Mutations in a minibinder against an ABC transporter ATP-binding protein

The starting design was a helical minibinder of 67 residues, modelled with its first two helices lying against a loop-rich surface of an ABC transporter ATP-binding protein from Eubacteriales. All structures and changes in binding described here are a computational model's predictions, not experimental observations.

Target sequence: MLSARNISFSYGNQPVLQNLSFSLEKGERLLLLGPSGQGKTTFLRLLCGLLEPQTGTIQRPSRLGVVFQEDRLLPTLTLEENLCLVSRTPALARQIGEELGLAEYFSHRPAALSGGQRRRGALGRALAFPCDALLMDEPFQGLDEESRKKAAQCILEHQEGRALLVISHEPKDAELLKARSITLESLMT

Starting binder sequence: QDYEELVMEIPIMLQYLYEKSSDVEKELDKIEEKLEKIAKKRGSKKDFTKELKELLDELDEIDKKIR

Here is the predicted structure of the unmutated complex.
């Protein structure tokens, strides 16, 4: 169970979220739609505890798998080492990497990967993590159509009863993820 | 907090702090290097949990400095 009750947040004098309420149950898939700059990334940071709400409360499960907009793979580890980092078994991490089309790059370090390969690597690491909920900020950004379909299929294959929240500006991603769409505005008021 | 939880949390906090301030980039690089060294070690995961908690505490201190 991941939830927010009447939360508000501002950066200094700039309000970002006002009186927002949200809940996400195990097994649910939600796509949070909206244009850039509406506070979706701020909302994700609040949900994962990187920011504290100025008012209201957040309940979060013990473990969150989070994919931020930036791909922070560990630079001196190979892609395979990054994928295995939090996985219970190397076999699961390799399976996820293969499904994401990364198998031939397992021995490469992040500096030798394309942006799309690093993106899928960060996604794979989060999917391999034994967590209670998955939060993803634009997980398909920078992926071509084929890689986008592979990533969505991989998410569906490995979500397995976990709550899933995906931030996206593309409505068609809801269809790929078999998710319902909401907007940030719909959660406030 | 166990090994896997800490190993996942530290990169998340690193990403957030790198985005927040460029003034602490060298401090963050050192912490990332320490995490990578721990991640490469063989042995009991329990033996490394204390080291990982210390890294997270260092990140919390950096966050307080750049508020």
């Amino acid at each position: 169970m991941l939830s927010a009750r009447n939360i508000s947040f501002s950066y200094g004098n700039q309000p970002v979220l006002q009186n927002l309420s949200f809940s996400l149950e195990k097994g649910e898939r939600l796509l949070l739609l909206g244009p850039s700059g509406q506070g979706k990334t701020t909302f994700l940071r609040l949900l994962c505890g990187l920011l504290e709400p100025q008012t209201g409360t957040i309940q979060r499960p013990s473990r969150l798998g989070v994919v931020f907009q930036e791909d922070r793979l560990l630079p001196t580890l190979t892609l395979e080492e990054n994928l295995c980092l939090v996985s219970r078994t190397p076999a699961l991490a390799r399976q996820i990497g293969e499904e994401l089309g990364l198998a031939e790059y397992f021995s490469h370090r992040p500096a030798a990967l394309s942006g799309g390969q690093r993106r899928r690597g960060a996604l794979g690491r989060a999917l391999a993590f034994p967590c209670d909920a998955l939060l993803m900020d634009e997980p398909f950004q920078g992926l071509d159509e084929e890689s986008r379909k592979k990533a969505a299929q991989c998410i569906l294959e490995h979500q397995e009863g976990r709550a899933l929240l995906v931030i996206s500006h593309e409505p068609k991603d809801a269809e790929l993820l078999k998710a319902r769409s909401i907007t940030l505005e719909s959660l406030m008021t | 907090q166990d090994y896997e939880e800490l190993v996942m949390e530290i990169p998340i906090m690193l990403q957030y702090l790198y985005e927040k301030s460029s003034d602490v980039e060298k401090e963050l690089d050192k912490i990332e290097e320490k995490l990578e060294k721990i991640a490469k070690k063989r042995g009991s995961k329990k033996d490394f949990t204390k080291e990982l908690k210390e890294l997270l505490d260092e990140l919390d201190e950096i966050d307080k400095k750049i508020r």

On the binder's first helix, Val7, Met8 and Ile12 covered a hydrophobic stretch of the target that included Leu50, Val66, Phe68, Leu85, Val86 and Phe129. To either side, binder Asp2 and Glu19 formed salt bridges with target Arg63 and Arg45, respectively. The second helix rested on the target loop from Arg72 to Leu77. Each new design was compared with the working design, meaning the best one up to that point.

Changing binder arginine 42 to lysine was favored by the calculation. Neither side chain held a lasting contact with the target from this loop position. Elsewhere, binder Met8 gained packing against target Arg125, and binder Ala39 against target Leu85. Any benefit was probably indirect, since the site's own contacts did not explain it. Lys42 entered the working design.

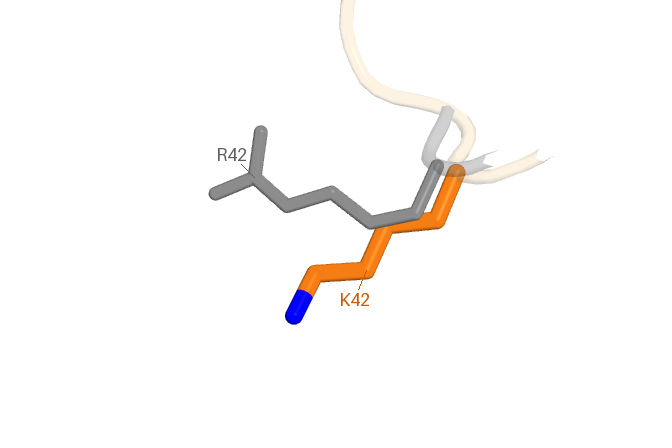
Arginine 42 to lysine, with the old side chain in gray and the new one in orange; target residues, blue in close-ups, are too distant to appear here. Here and below, any dashes link polar atoms that lie close in one sampled model; the text goes by what most predictions agree on, which may be fewer bonds.

The calculation favored mutating glutamate 5 to glutamine, in the first helix. The glutamate had packed against target Arg63, whereas the glutamine only grazed Ser62, Arg63 and Phe129. A neutral amide may be easier than a charged group to shield from water at the edge of a hydrophobic patch, though the contacts gave no clear reason. Gln5 was kept.

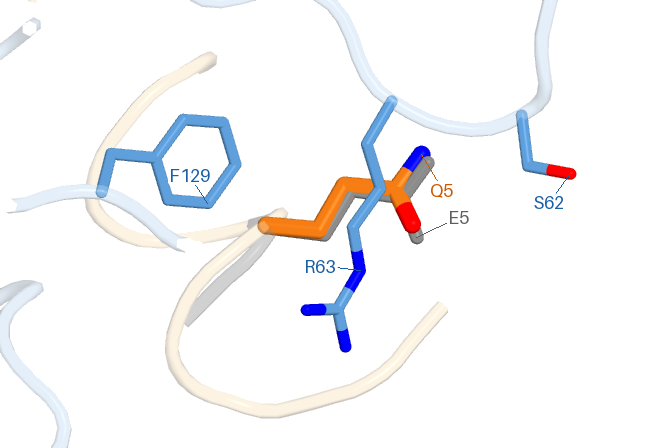
Glutamate 5 to glutamine, with target Ser62, Arg63 and Phe129.

Aspartate 2 to arginine, near the binder's amino terminus, was strongly disfavored. The aspartate's salt bridge with target Arg63 disappeared, and the arginine found no stable partner. The charge reversal probably turned an attraction into a repulsion, and Asp2 stayed.

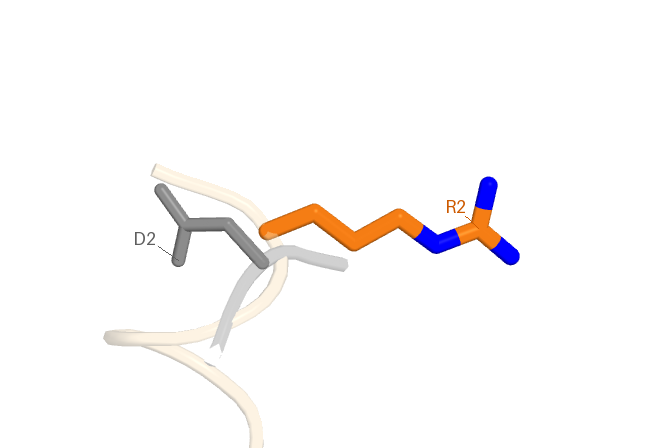
Aspartate 2 to arginine, with the old binder overlaid on the new pose and no target residue near enough to draw.

A design changing glutamate 19 to tryptophan was strongly disfavored by the calculation. The tryptophan packed against target Arg45 but could not reproduce the glutamate's salt bridge with it. This end of the first helix appeared to need a complementary charge more than a large contact surface, so Glu19 was retained.

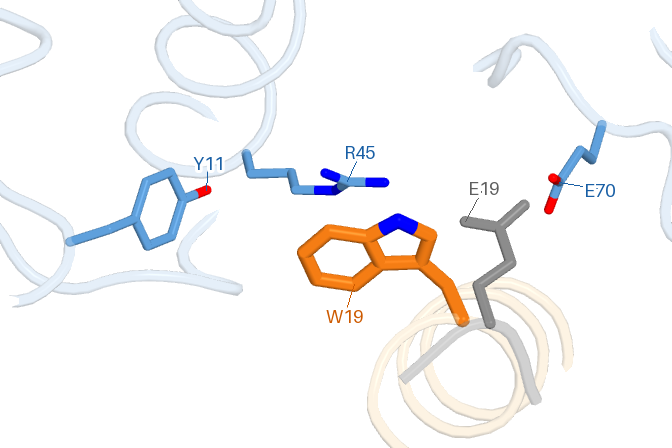
Glutamate 19 to tryptophan, with target Tyr11, Arg45 and Glu70.

Mutating tyrosine 16 to phenylalanine, also in the first helix, was favored. The tyrosine had lain against target Arg45 and Leu50, while the phenylalanine settled among Cys48, Leu50, Val66 and Phe68. Removing the hydroxyl plausibly let the ring enter more hydrophobic surroundings. The binder shifted as well: its Glu9 replaced Asp2 as the partner of target Arg63, and its Pro11 reached target Leu85. Phe16 was carried forward.

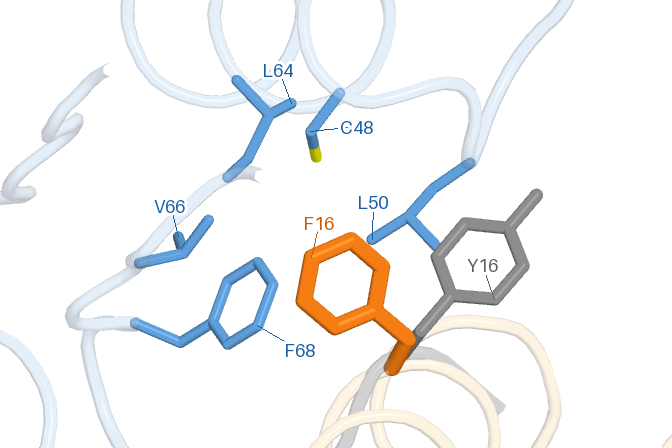
Tyrosine 16 to phenylalanine, with the old binder overlaid on the new pose beside target Cys48, Leu50, Leu64, Val66 and Phe68.

The calculation strongly disfavored glutamine 15 to asparagine. In the working design, this first-helix glutamine packed against target Phe68 and Asp71 and hydrogen-bonded to Asp71 and the backbone of Val66. Asparagine, one methylene shorter, lost those bonds and lay against Glu70 and Arg72 as the binder moved. In this setting the shorter amide seemed unable to reach the same partners, and the design was dropped.

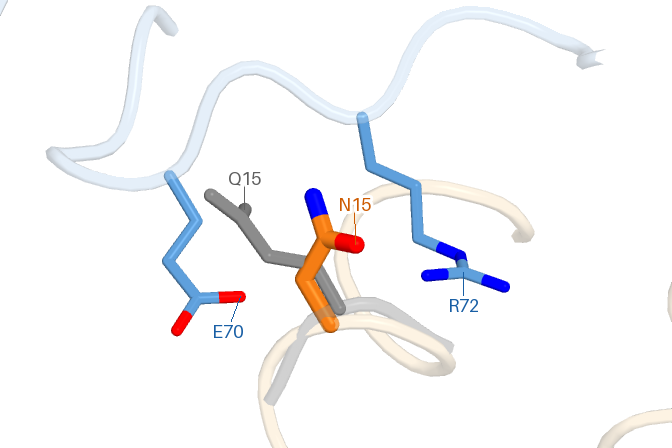
Glutamine 15 to asparagine, with the old binder overlaid on the new pose beside target Glu70 and Arg72.

Changing tyrosine 18 to glutamine, one helical turn further along, was strongly disfavored. The ring had rested against target Arg72, which the glutamine hardly reached, and binder Gln15 lost its hydrogen bond to the backbone of target Val66. A broad aromatic face probably supports an arginine better than a flexible amide does. Tyr18 remained.

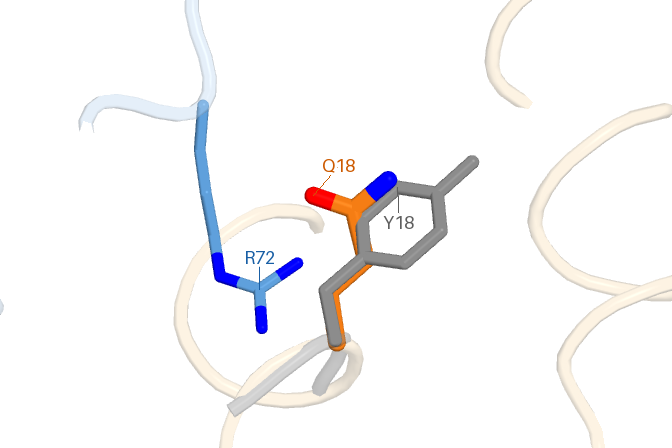
Tyrosine 18 to glutamine, with target Arg72.

A design combining glutamate 9 to methionine with phenylalanine 16 to isoleucine was strongly disfavored by the calculation. Position 9 traded its salt bridge with target Arg63 for packing against Leu50. Ile16 touched only target Arg45, leaving the hydrophobic cluster that the ring had occupied, and the binder shifted. Either first-helix mutation could have been responsible, and neither was kept.

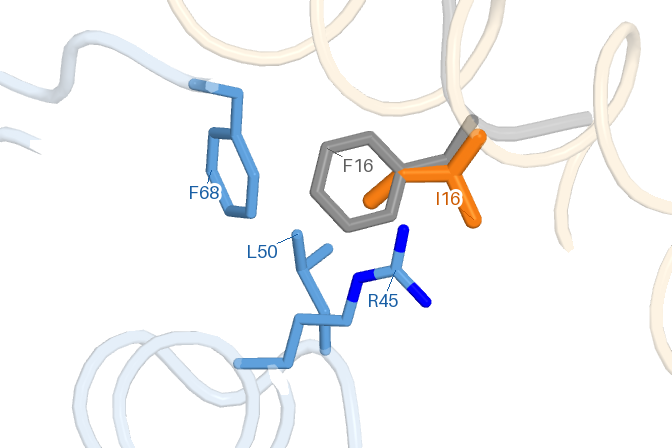
Phenylalanine 16 to isoleucine, with the old binder overlaid on the new pose beside target Arg45, Leu50 and Phe68.

In the second helix, aspartate 29 to leucine was strongly disfavored. The aspartate had formed a salt bridge with target Arg72, whereas the leucine made no persistent contact. The binder also moved, separating its Glu9 from target Arg63. The likely cost was a charge pair given up with no hydrophobic packing in return, and Asp29 stayed.

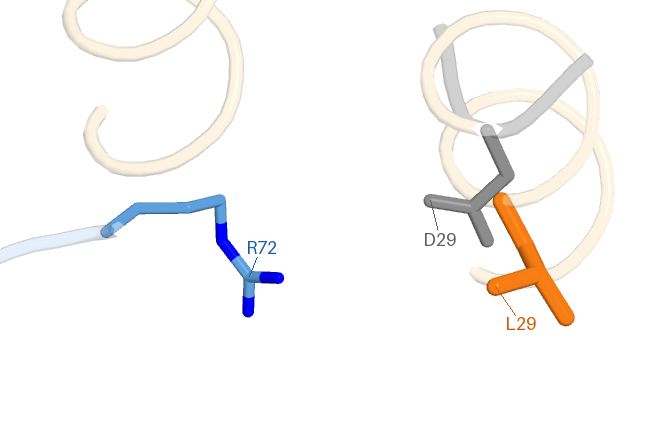
Aspartate 29 to leucine, with target Arg72.

The calculation strongly disfavored alanine 39 to aspartate, further along the same helix. The alanine had packed against target Leu77, but with aspartate the binder could not be placed reliably, so no new contacts could be read. A short, charged side chain was presumably a poor match for the leucines on this part of the target. Ala39 was retained.

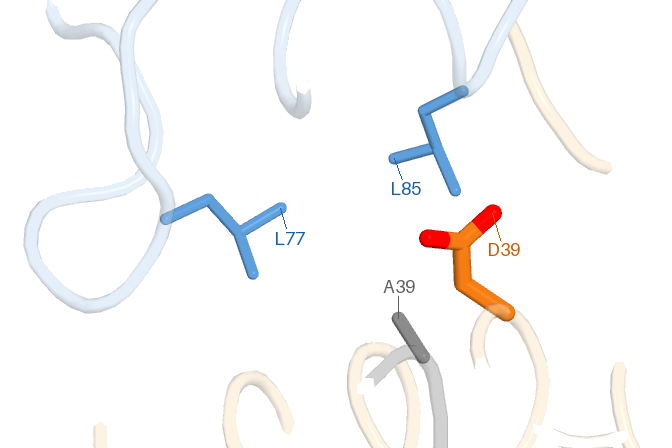
Alanine 39 to aspartate, with target Leu77 and Leu85.

Mutating glutamate 19 to lysine was strongly disfavored by the calculation. The glutamate had paired with target Arg45 and also packed against Leu50 and Phe68. The lysine formed a salt bridge with target Glu70 instead, in a shifted pose. That pair apparently did not compensate, which suggested, as the tryptophan had, that an acid facing Arg45 was what mattered. The working design kept Glu19.

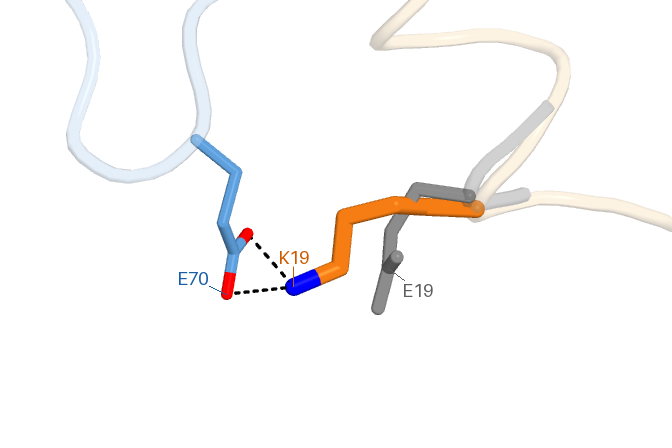
Glutamate 19 to lysine, with the old binder overlaid on the new pose beside target Glu70.

A design combining proline 11 to leucine with glutamine 15 to asparagine was favored by the calculation. The proline had touched target Leu74, Leu85 and Val86, while the leucine packed against Phe68 and Arg125. Asn15 gave up the glutamine's hydrogen bonds to target Val66 and Asp71, but stayed against Phe68 and bonded to Arg72. The binder shifted, with its Asp2 now bridging target Arg63 and Arg88.

Because Asn15 alone had been strongly disfavored in the same working design, Leu11 accounted for the reversal, although its effect without Asn15 was unknown. Leucine offers a longer hydrophobic side chain and restores a backbone hydrogen bond that proline cannot make, so it may have both steadied the first helix and repositioned the asparagine. Both mutations were carried forward.

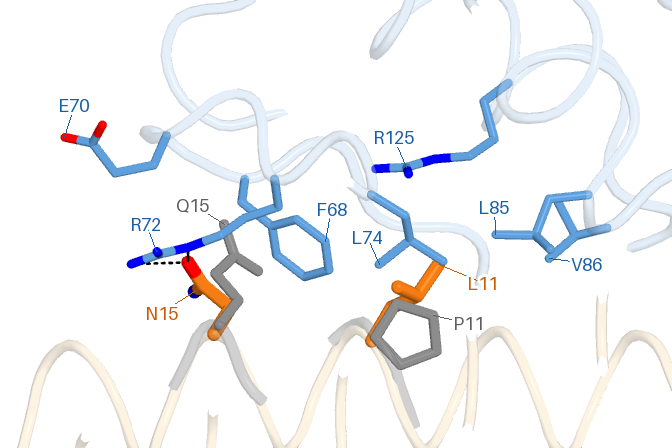
Proline 11 to leucine and glutamine 15 to asparagine, with the old binder overlaid on the new pose beside target Phe68, Glu70, Arg72, Leu74, Leu85, Val86 and Arg125.

Glutamate 19 to aspartate together with glutamate 32 to arginine was neither favored nor disfavored. Asp19 preserved the salt bridge with target Arg45 and added another with Arg72. In the second helix, Arg32 lay against target Leu74 and Pro75 as the glutamate had, suggesting that this packing depended little on charge. Offsetting effects could not be excluded, and neither mutation was adopted.

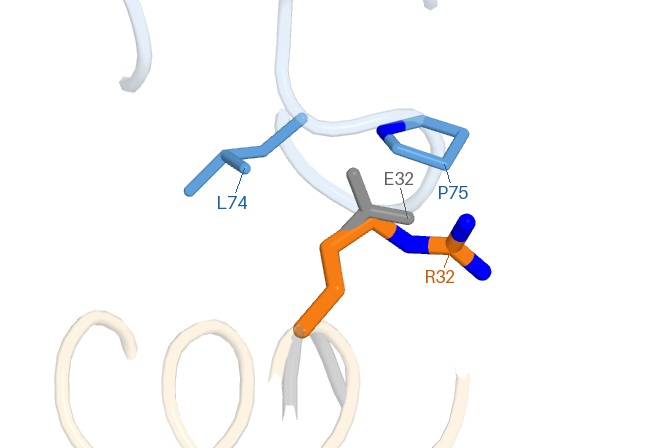
Glutamate 32 to arginine, with target Leu74 and Pro75.

The calculation was essentially indifferent to glutamate 32 to proline. Packing against target Leu74 and Pro75 dwindled to a glancing contact with Leu74. Binder Glu36 picked up target Leu77, while binder Lys40 lost its hydrogen bond to the backbone of target Thr76. Position 32 seemed to contribute little in this pose, and the working design was unchanged.

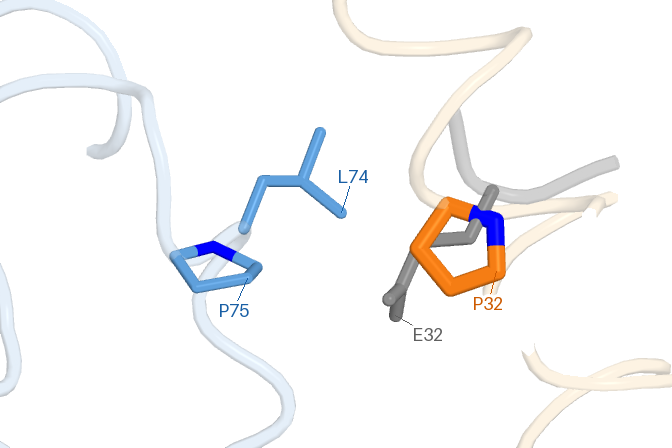
Glutamate 32 to proline, with target Leu74 and Pro75.

Changing lysine 45 to phenylalanine, in the binder's third helix, made no appreciable difference to the calculation. The lysine's hydrogen bond to the backbone of target Ser87 was lost, and the ring found nothing to rest on consistently. Binder Lys42 gained bonds to the backbone of target Cys84 and Leu85, which may have compensated. Lys45 stayed.

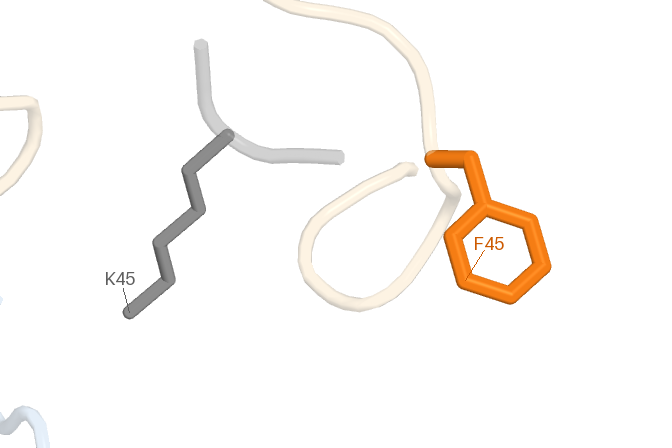
Lysine 45 to phenylalanine, with the old binder overlaid on the new pose and no target residue near enough to draw.

Tyrosine 18 to alanine combined with alanine 39 to glutamate was disfavored. Ala18 kept only a trace of the ring's contact with target Arg72, while Glu39 packed against target Leu77 and Leu85, which the alanine had merely brushed. Binder Leu11 also exchanged target Phe68 for Leu85. Losing the ring and putting an acid beside leucines both echoed earlier disfavored designs, but their effects could not be separated here. The pair was discarded.

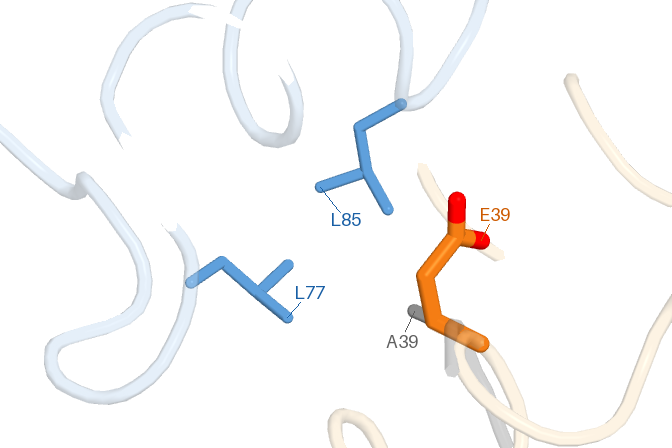
Alanine 39 to glutamate, with target Leu77 and Leu85.

A design pairing isoleucine 12 to methionine with glutamate 19 to aspartate came out about level with the working design. Met12 kept the isoleucine's contacts with target Leu50, Val66 and Phe68 and extended to Leu64, while Asp19 maintained the salt bridge with target Arg45. Each mutation preserved the chemistry of its site, which probably explained the tie. Neither was kept.

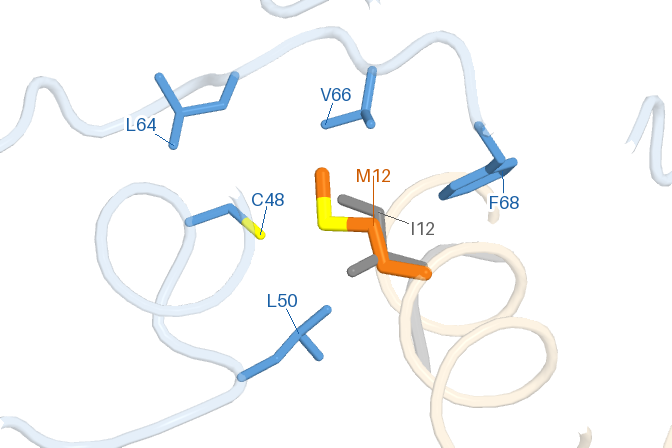
Isoleucine 12 to methionine, with target Cys48, Leu50, Leu64, Val66 and Phe68.

The best design overall carried glutamate 5 to glutamine, proline 11 to leucine, glutamine 15 to asparagine, tyrosine 16 to phenylalanine and arginine 42 to lysine. The calculation strongly favored it over the starting design and predicted its interface with confidence.

Final binder sequence: QDYEQLVMEILIMLNFLYEKSSDVEKELDKIEEKLEKIAKKKGSKKDFTKELKELLDELDEIDKKIR

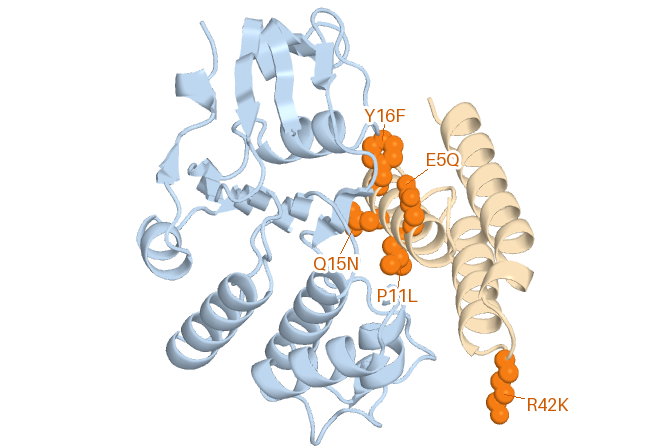
The whole final complex, with the target in pale blue, the binder in pale orange and the side chains that differ from the start as orange spheres.

Against this target, the predictions favored a first helix with a continuous hydrophobic face. Binder Val7, Met8, Leu11, Ile12 and Phe16 covered the target surface formed by Leu50, Val66, Phe68, Leu85, Val86 and Phe129, with phenylalanine preferred to tyrosine at position 16. Around that face, the target's arginines were best met by an acid at binder position 2 for Arg63 and Arg88, an acid at 19 for Arg45, and a tyrosine ring at 18 for Arg72. Glutamine was preferred to glutamate at 5, aspartate to leucine at 29 and lysine to arginine at 42, while asparagine at 15 was favored only alongside Leu11.

On the second helix, binder Leu35, Glu36 and Lys40 held the target loop from Leu74 to Leu77 through packing and hydrogen bonds to Thr76, although these positions were never varied. Binder positions 32 and 45 tolerated the mutations tried. The predictions argued against a positive charge at 2 or 19, a hydrophobic replacement for the acid at 19 or 29, loss of the ring at 18, and an acid in place of the small alanine at 39.